# Substitutions in a nanobody directed at a PemK/MazF family toxin

A serine on a strand of the target, a type II toxin-antitoxin system PemK/MazF family toxin, offers hydrogen bonds in a site that also takes in a helix and loops bearing charged residues. The binder is a 112-residue nanobody (VHH). All structures and effects on binding described here come from computation, and none is an experimental result.

Target sequence: MTFEPFDVVVLPFPYSDRLAEKRRPALVVSAAGMGASLERLWVAMITTDRDRRLFGDASIGDPDAAGLPAASIIRASKIATIELTHVVRRAGRLATADQDAARLALKACAGF

Starting nanobody: EVQLVESGGGLVQAGGSLRLSCVASGIPLGNGQMAWYRQPPGNERDWVATIIYRFSSYADSVKGRFTVSRDNAKNTLYLQMNSLEPEDTATYYCWDGYNRIWGQGTLVTVSS

Folding the sequences together gives this model.
Amino acid sequence: MTFEPFDVVVLPFPYSDRLAEKRRPALVVSAAGMGASLERLWVAMITTDRDRRLFGDASIGDPDAAGLPAASIIRASKIATIELTHVVRRAGRLATADQDAARLALKACAGF
Amino acid sequence: EVQLVESGGGLVQAGGSLRLSCVASGIPLGNGQMAWYRQPPGNERDWVATIIYRFSSYADSVKGRFTVSRDNAKNTLYLQMNSLEPEDTATYYCWDGYNRIWGQGTLVTVSS
Repeated sequence: MTFEPFDVVVLPFPYSDRLAEKRRPALVVSAAGMGASLERLWVAMITTDRDRRLFGDASIGDPDAAGLPAASIIRASKIATIELTHVVRRAGRLATADQDAARLALKACAGF
Repeated sequence: EVQLVESGGGLVQAGGSLRLSCVASGIPLGNGQMAWYRQPPGNERDWVATIIYRFSSYADSVKGRFTVSRDNAKNTLYLQMNSLEPEDTATYYCWDGYNRIWGQGTLVTVSS
């Protein structure tokens, strides 16, 4: 099973106060070669829209393409390393405009 | 009440320039995600440009000709369009990713 940058995957995210260890969507931000070589992914948190926005948040304009049931944001400031075996499924892939928004958000957070 | 109002559209000859404005009211634009889209006559709405913080990206068809910027003191998003081509004819919309709001649109017609 191979994952590309900007795939949306479902995995258990252990650090949510309300939904600890529940399956949640996350955005793959690592290169496909990293998953193949190290059996790991870097993922950015996807959460539903909230009143408070954080630096590096980007709204997903096309949630259907991403396989998301609700209006959601990419929280580029919250990156996790996930073992490939913990991925439950691929839910979808960001539409082109959302991929570009994600790139800008990640760039802002990464400092490059 | 949050509102986006585009202006600056009109008829322009090929090779000419226009500057579009999108004035936000009811909430500051800040450094959040804003974008320009366009809808050519009889076609789907296409992504044009996105700005998050100070970083911007562009559709391939407009790279090098269009520049997105914002002026937070005026609560305004801009799209500078240079070297306009007939294929740029469309209604241009601004989008606020934070509030998920669209403007009403401003028509740009580029004549040969």

Numbering runs sequentially along each chain, without an antibody scheme, which makes the serine target S59. Every substitution is in the binder, and each design is built from and compared with the parent, the best design up to that point.

## 1. G97->R

G97->R, in CDR3, is predicted to be strongly deleterious. The parent's glycine hydrogen-bonds through its backbone to target S59, whereas the variant cannot be placed reliably on the target. Such a close backbone approach may leave no room for a long, charged side chain.

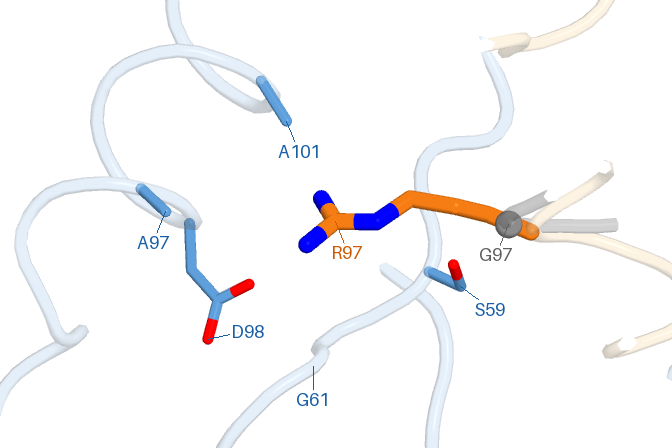
G97->R near target S59, G61 and A101, with the old side chain gray, the new one orange and target residues blue. Throughout, dashed lines are the polar contacts of just the one model drawn; a bond that most other predictions lack is treated as absent in the text.

## 2. Y53->G

A strongly deleterious effect is predicted for Y53->G in CDR2. The tyrosine rests against target F55, and without it no dependable binding mode emerges. Glycine removes the aromatic contact and may also loosen the loop.

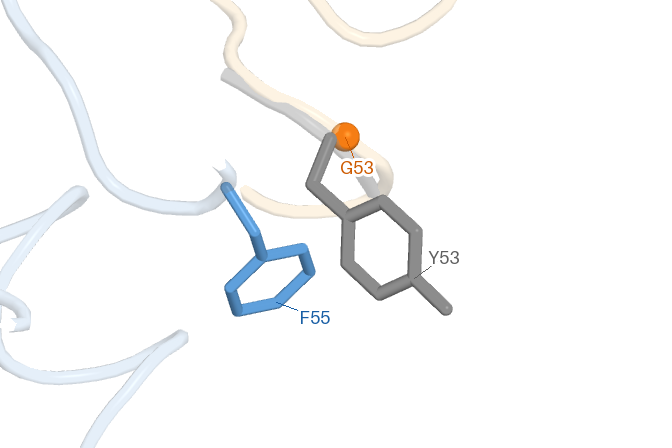
Y53->G laid onto the parent's pose, beside target F55.

## 3. F55->E

F55->E, in CDR2, is predicted to be deleterious. The binder's phenylalanine covers L104, K107 and A108 of the target helix, while the variant's placement is uncertain. Glutamate could in principle pair with the lysine, but this largely nonpolar patch appears to prefer a hydrophobic partner.

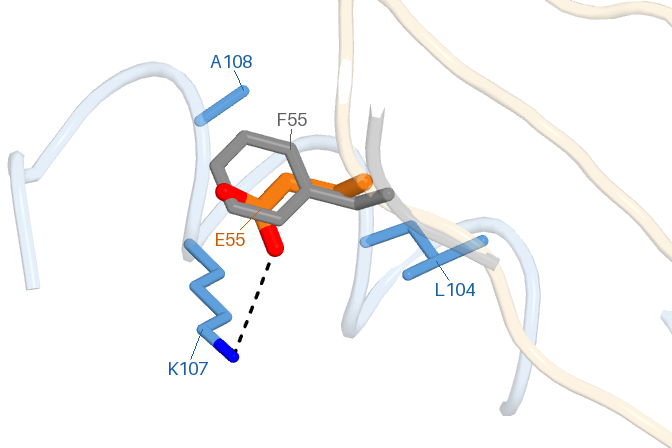
Binder F55->E with target L104, K107 and A108.

## 4. I52->K + Y53->L

Together, I52->K + Y53->L are predicted to be strongly deleterious. In the parent's CDR2, I52 meets target A101 and L104, and Y53 meets target F55. No credible complex is obtained for the variant. Burying a charge against the helix, losing the aromatic ring, or both could be responsible.

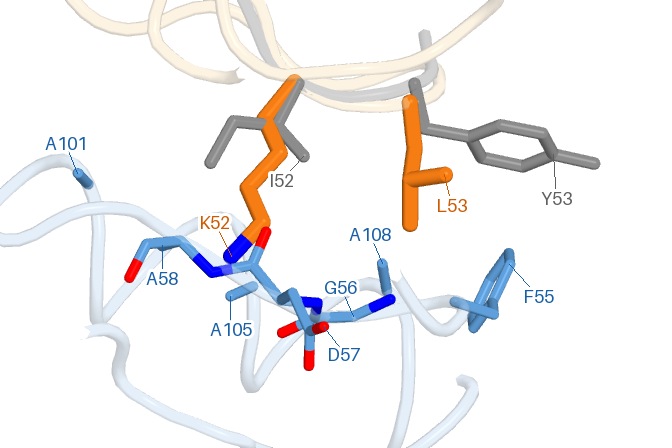
I52->K + Y53->L laid onto the parent's pose, near target F55, A58 and A101.

## 5. G97->I + R100->Y

The CDR3 pair G97->I + R100->Y is predicted to be strongly deleterious. Binder R100 forms a salt bridge with target D49, lies against A71 and hydrogen-bonds to the backbone of I60 and S72. The variant has no reliable placement. Tyrosine cannot supply the charge and isoleucine may crowd the target strand, but these effects are not separated.

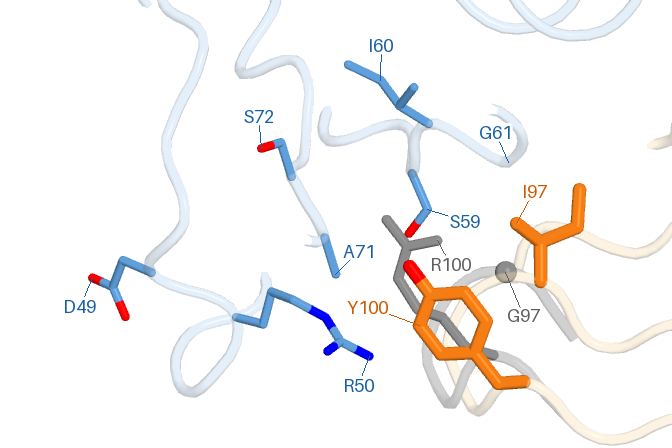
G97->I + R100->Y among target D49, S59, I60, A71 and S72.

## 6. S57->R + G97->P

S57->R + G97->P is predicted to be neutral, and the parent stays. In CDR2, the arginine keeps the serine's contact with target L104 and adds a salt bridge to target D100, but approaches the like charge of target R103. Proline retains the backbone hydrogen bond to target S59 and nestles against that residue.

The binder also shifts. Its Y98 gains hydrogen bonds to target R50 and R53, while its W47, I52 and W95 lose contact with target A97, A101 and G61, respectively. Gains and losses plausibly cancel.

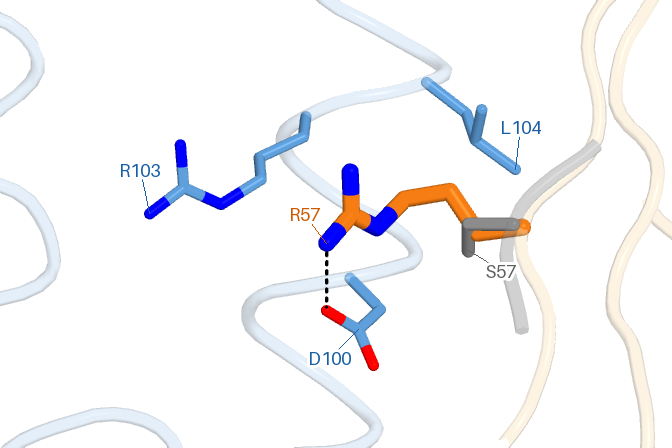
S57->R with target D100, R103 and L104.

## 7. T50->V

T50->V, in CDR2, is predicted to be beneficial and is carried forward. Threonine touches target L104, whereas valine sits against target D100, one helical turn away. The side chains are similar in shape, so the gain may come from no longer having to shield a hydroxyl from water. The contacts alone do not explain it.

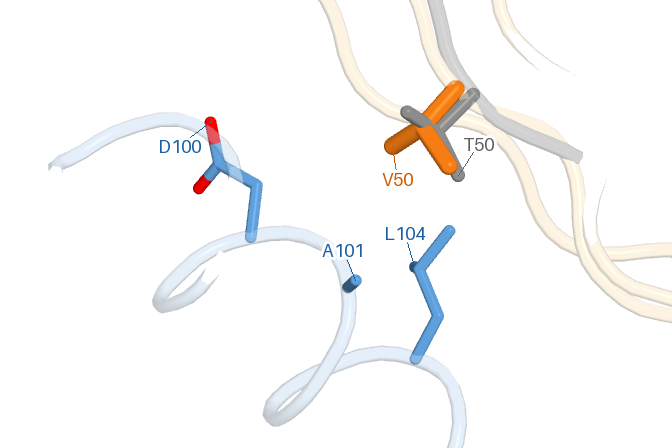
T50->V with target D100, A101 and L104.

## 8. G32->Y + F55->M

The prediction for G32->Y + F55->M is beneficial, and both substitutions enter the parent. Methionine covers the same target residues as phenylalanine (L104, K107 and A108) and may adapt better to the helix surface. Binder position 32, in CDR1, makes no persistent target contact before or after. Neither substitution can be credited alone.

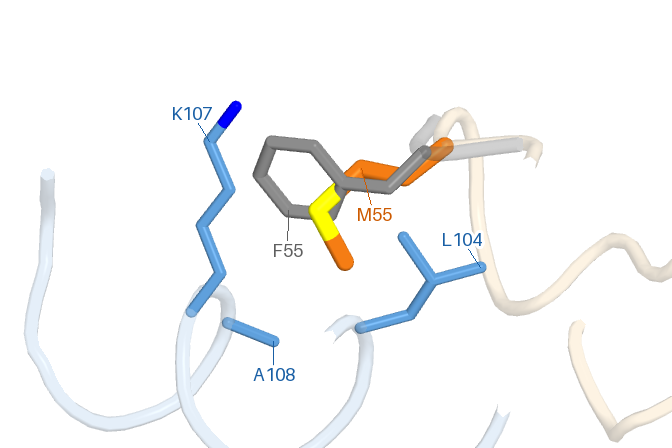
Binder F55->M with target L104, K107 and A108.

## 9. M55->L + Y98->L

M55->L + Y98->L is predicted to be beneficial, making this design the new parent. Binder L55 keeps the helix contacts with a less flexible hydrophobic side chain. In CDR3, L98 still leans on target R53 but lacks the backbone hydrogen bond that Y98 makes to it. Elsewhere, binder Y32 now reaches target A58, and binder R100 is no longer near the positive charge of target R53. Reduced repulsion may contribute, although each substitution's share is unknown.

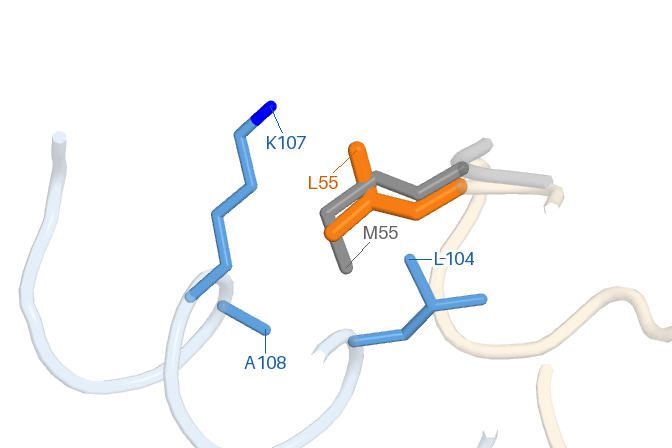
M55->L with target L104, K107 and A108.

## 10. Y53->W

Y53->W is predicted to be strongly deleterious. In the current parent, Y53 fits among target F55, G56, D57, A105 and A108 and hydrogen-bonds to the backbone of G56 and D57. Tryptophan touches only F55 and A108 and loses those bonds. Binder I52 gains target A105, but binder Y32 loses its hydrogen bond to target R53 and its contacts with target D57 and A58. The site appears to suit the size and hydroxyl of tyrosine.

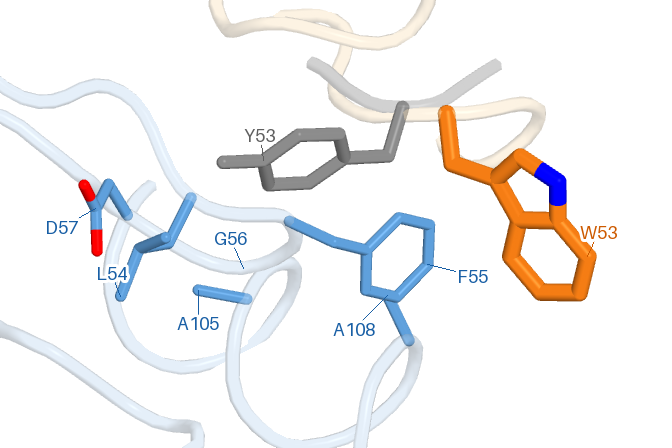
Y53->W among target F55, G56, D57, A105 and A108.

## 11. N31->D + Y53->W

For N31->D + Y53->W, the predicted effect is deleterious. The losses at binder positions 53 and 32 recur, as does the added I52 contact. In CDR1, N31 has no lasting contact and D31 only grazes target F55, while binder L98 gains a backbone hydrogen bond to target R53. The penalty is smaller than with tryptophan alone, so the aspartate may compensate in part, perhaps indirectly.

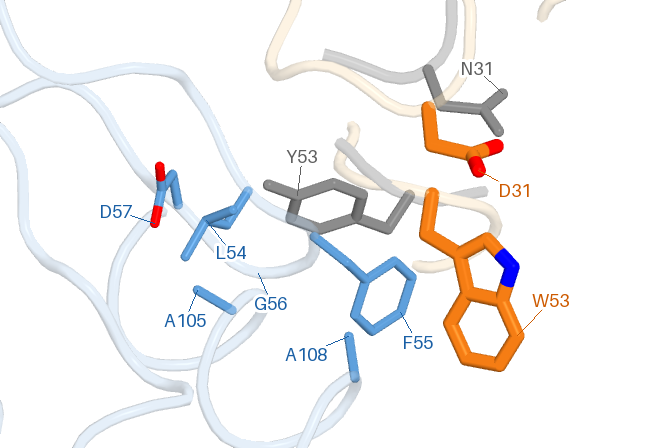
N31->D + Y53->W near target L54, F55, G56, D57 and A108.

## 12. Q33->N + I52->T

Q33->N + I52->T is predicted to be strongly deleterious. In the parent, Q33 of CDR1 hydrogen-bonds to the backbone of target S59, and I52 lies between target A58 and L104. The variant yields no trustworthy complex. Asparagine may be too short to reach the strand, and threonine too small and polar to replace isoleucine.

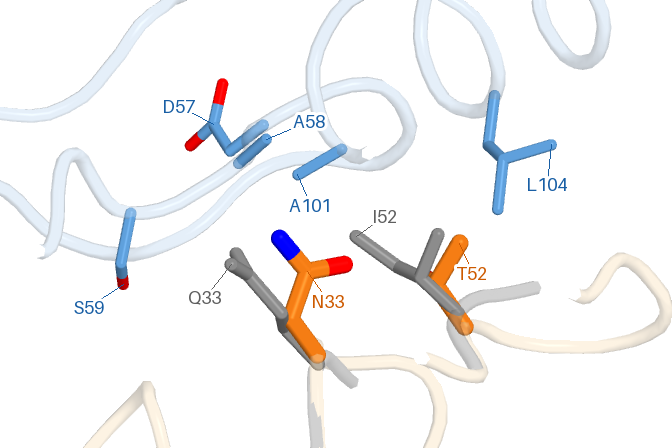
Q33->N + I52->T laid onto the parent's pose, near target A58, S59 and L104.

## 13. M34->S

M34->S, in CDR1, is predicted to be neutral and is not retained. Neither side chain engages the target consistently, which fits the lack of effect.

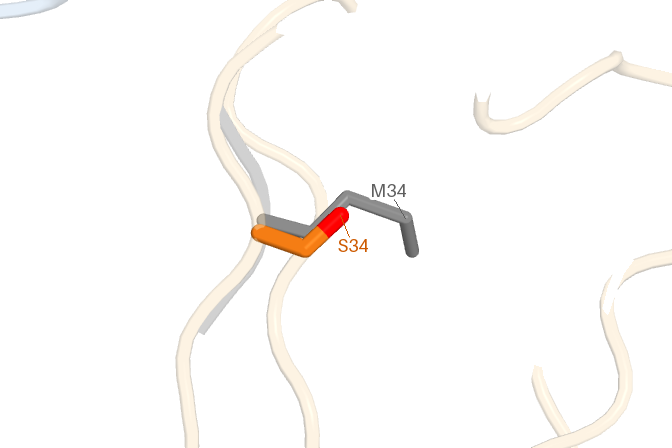
M34->S, with no target residue close enough to be drawn.

## 14. R100->W

A strongly deleterious outcome is predicted for R100->W. Tryptophan spreads over target R50, S59, I60, G61 and A71, and binder W95 gains target S59. However, the salt bridge to target D49 and the hydrogen bonds to the target backbone at I60 and S72 disappear, and binder Y32 loses target R53, D57 and A58. Broader contact seems a poor exchange for arginine's polar network.

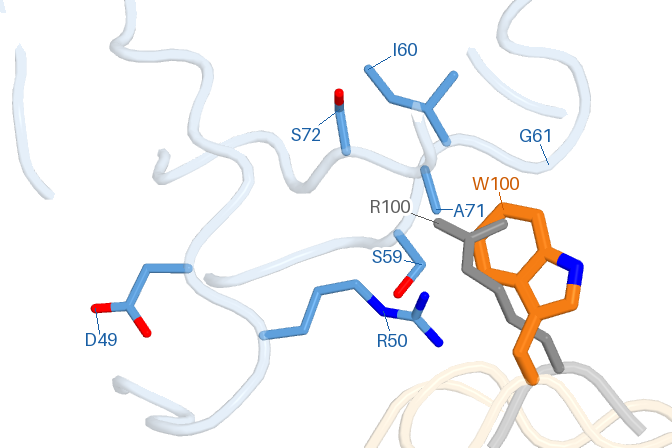
R100->W among target D49, R50, S59, I60, A71 and S72.

## 15. Q33->L + R100->P

Q33->L + R100->P is predicted to be strongly deleterious. The variant's position on the target is unresolved. Leucine cannot reproduce glutamine's hydrogen bond to target S59, and proline has neither the charge to pair with target D49 nor donors for the target backbone. Either loss could account for the result.

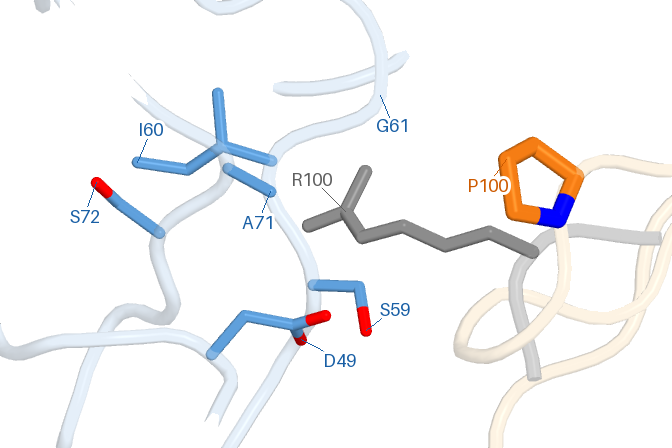
R100->P laid onto the parent's pose, near target D49, I60, A71 and S72.

## 16. Y53->L + S57->T

The CDR2 pair Y53->L + S57->T is predicted to be strongly deleterious. In the parent, Y53 hydrogen-bonds to the target backbone at G56 and D57, while S57 hydrogen-bonds to target D100 and touches target L104. No convincing arrangement is found for the variant. Because threonine keeps a hydroxyl, loss of the tyrosine is the likelier cause, though it is not isolated here.

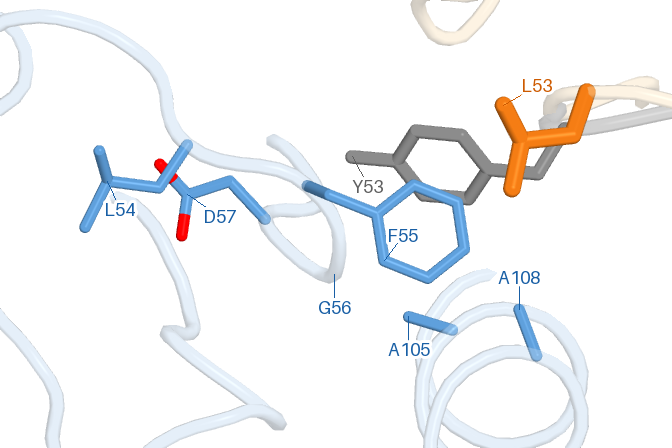
Y53->L laid onto the parent's pose, among target F55, G56, D57, A105 and A108.

## The resulting design and what the predictions favor

Design 9 is the best overall, carrying G32->Y + T50->V + F55->L + Y98->L. It is predicted to be far better than the starting nanobody, and its interface is modelled with moderate confidence.

Final sequence: EVQLVESGGGLVQAGGSLRLSCVASGIPLGNYQMAWYRQPPGNERDWVAVIIYRLSSYADSVKGRFTVSRDNAKNTLYLQMNSLEPEDTATYYCWDGLNRIWGQGTLVTVSS

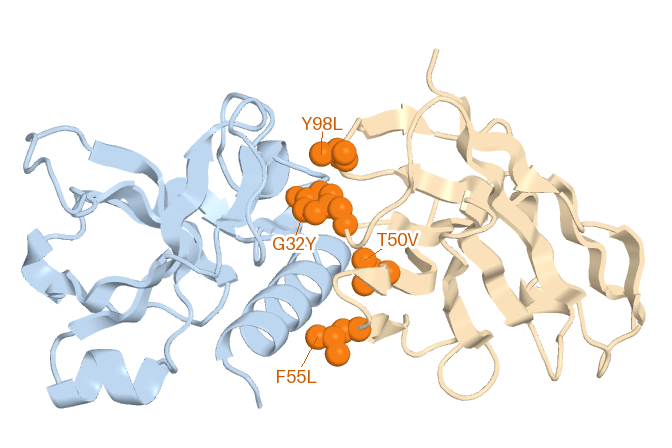
The final complex, with the target pale blue, the binder pale orange and side chains that differ from the start as orange spheres.

The predictions favor a binder that combines hydrogen bonds to the target backbone with nonpolar cover for the helix. The clearest preferences are tyrosine at binder position 53, reaching target G56 and D57, and arginine at 100, pairing with target D49 and bonding to I60 and S72. Binder Y32, Q33 and G97 hydrogen-bond to target S59. Along the helix around target L104, the favored binder residues are the aliphatic V50, I52 and L55, while binder L98 rests against target R53. The substitutions at 32, 33, 52 and 98, and leucine at 55, are assessed only in combination.

The predictions disfavor glutamate at binder position 55, a long side chain at 97, and replacement of Y53 or R100, even by a large aromatic residue that still touches the target.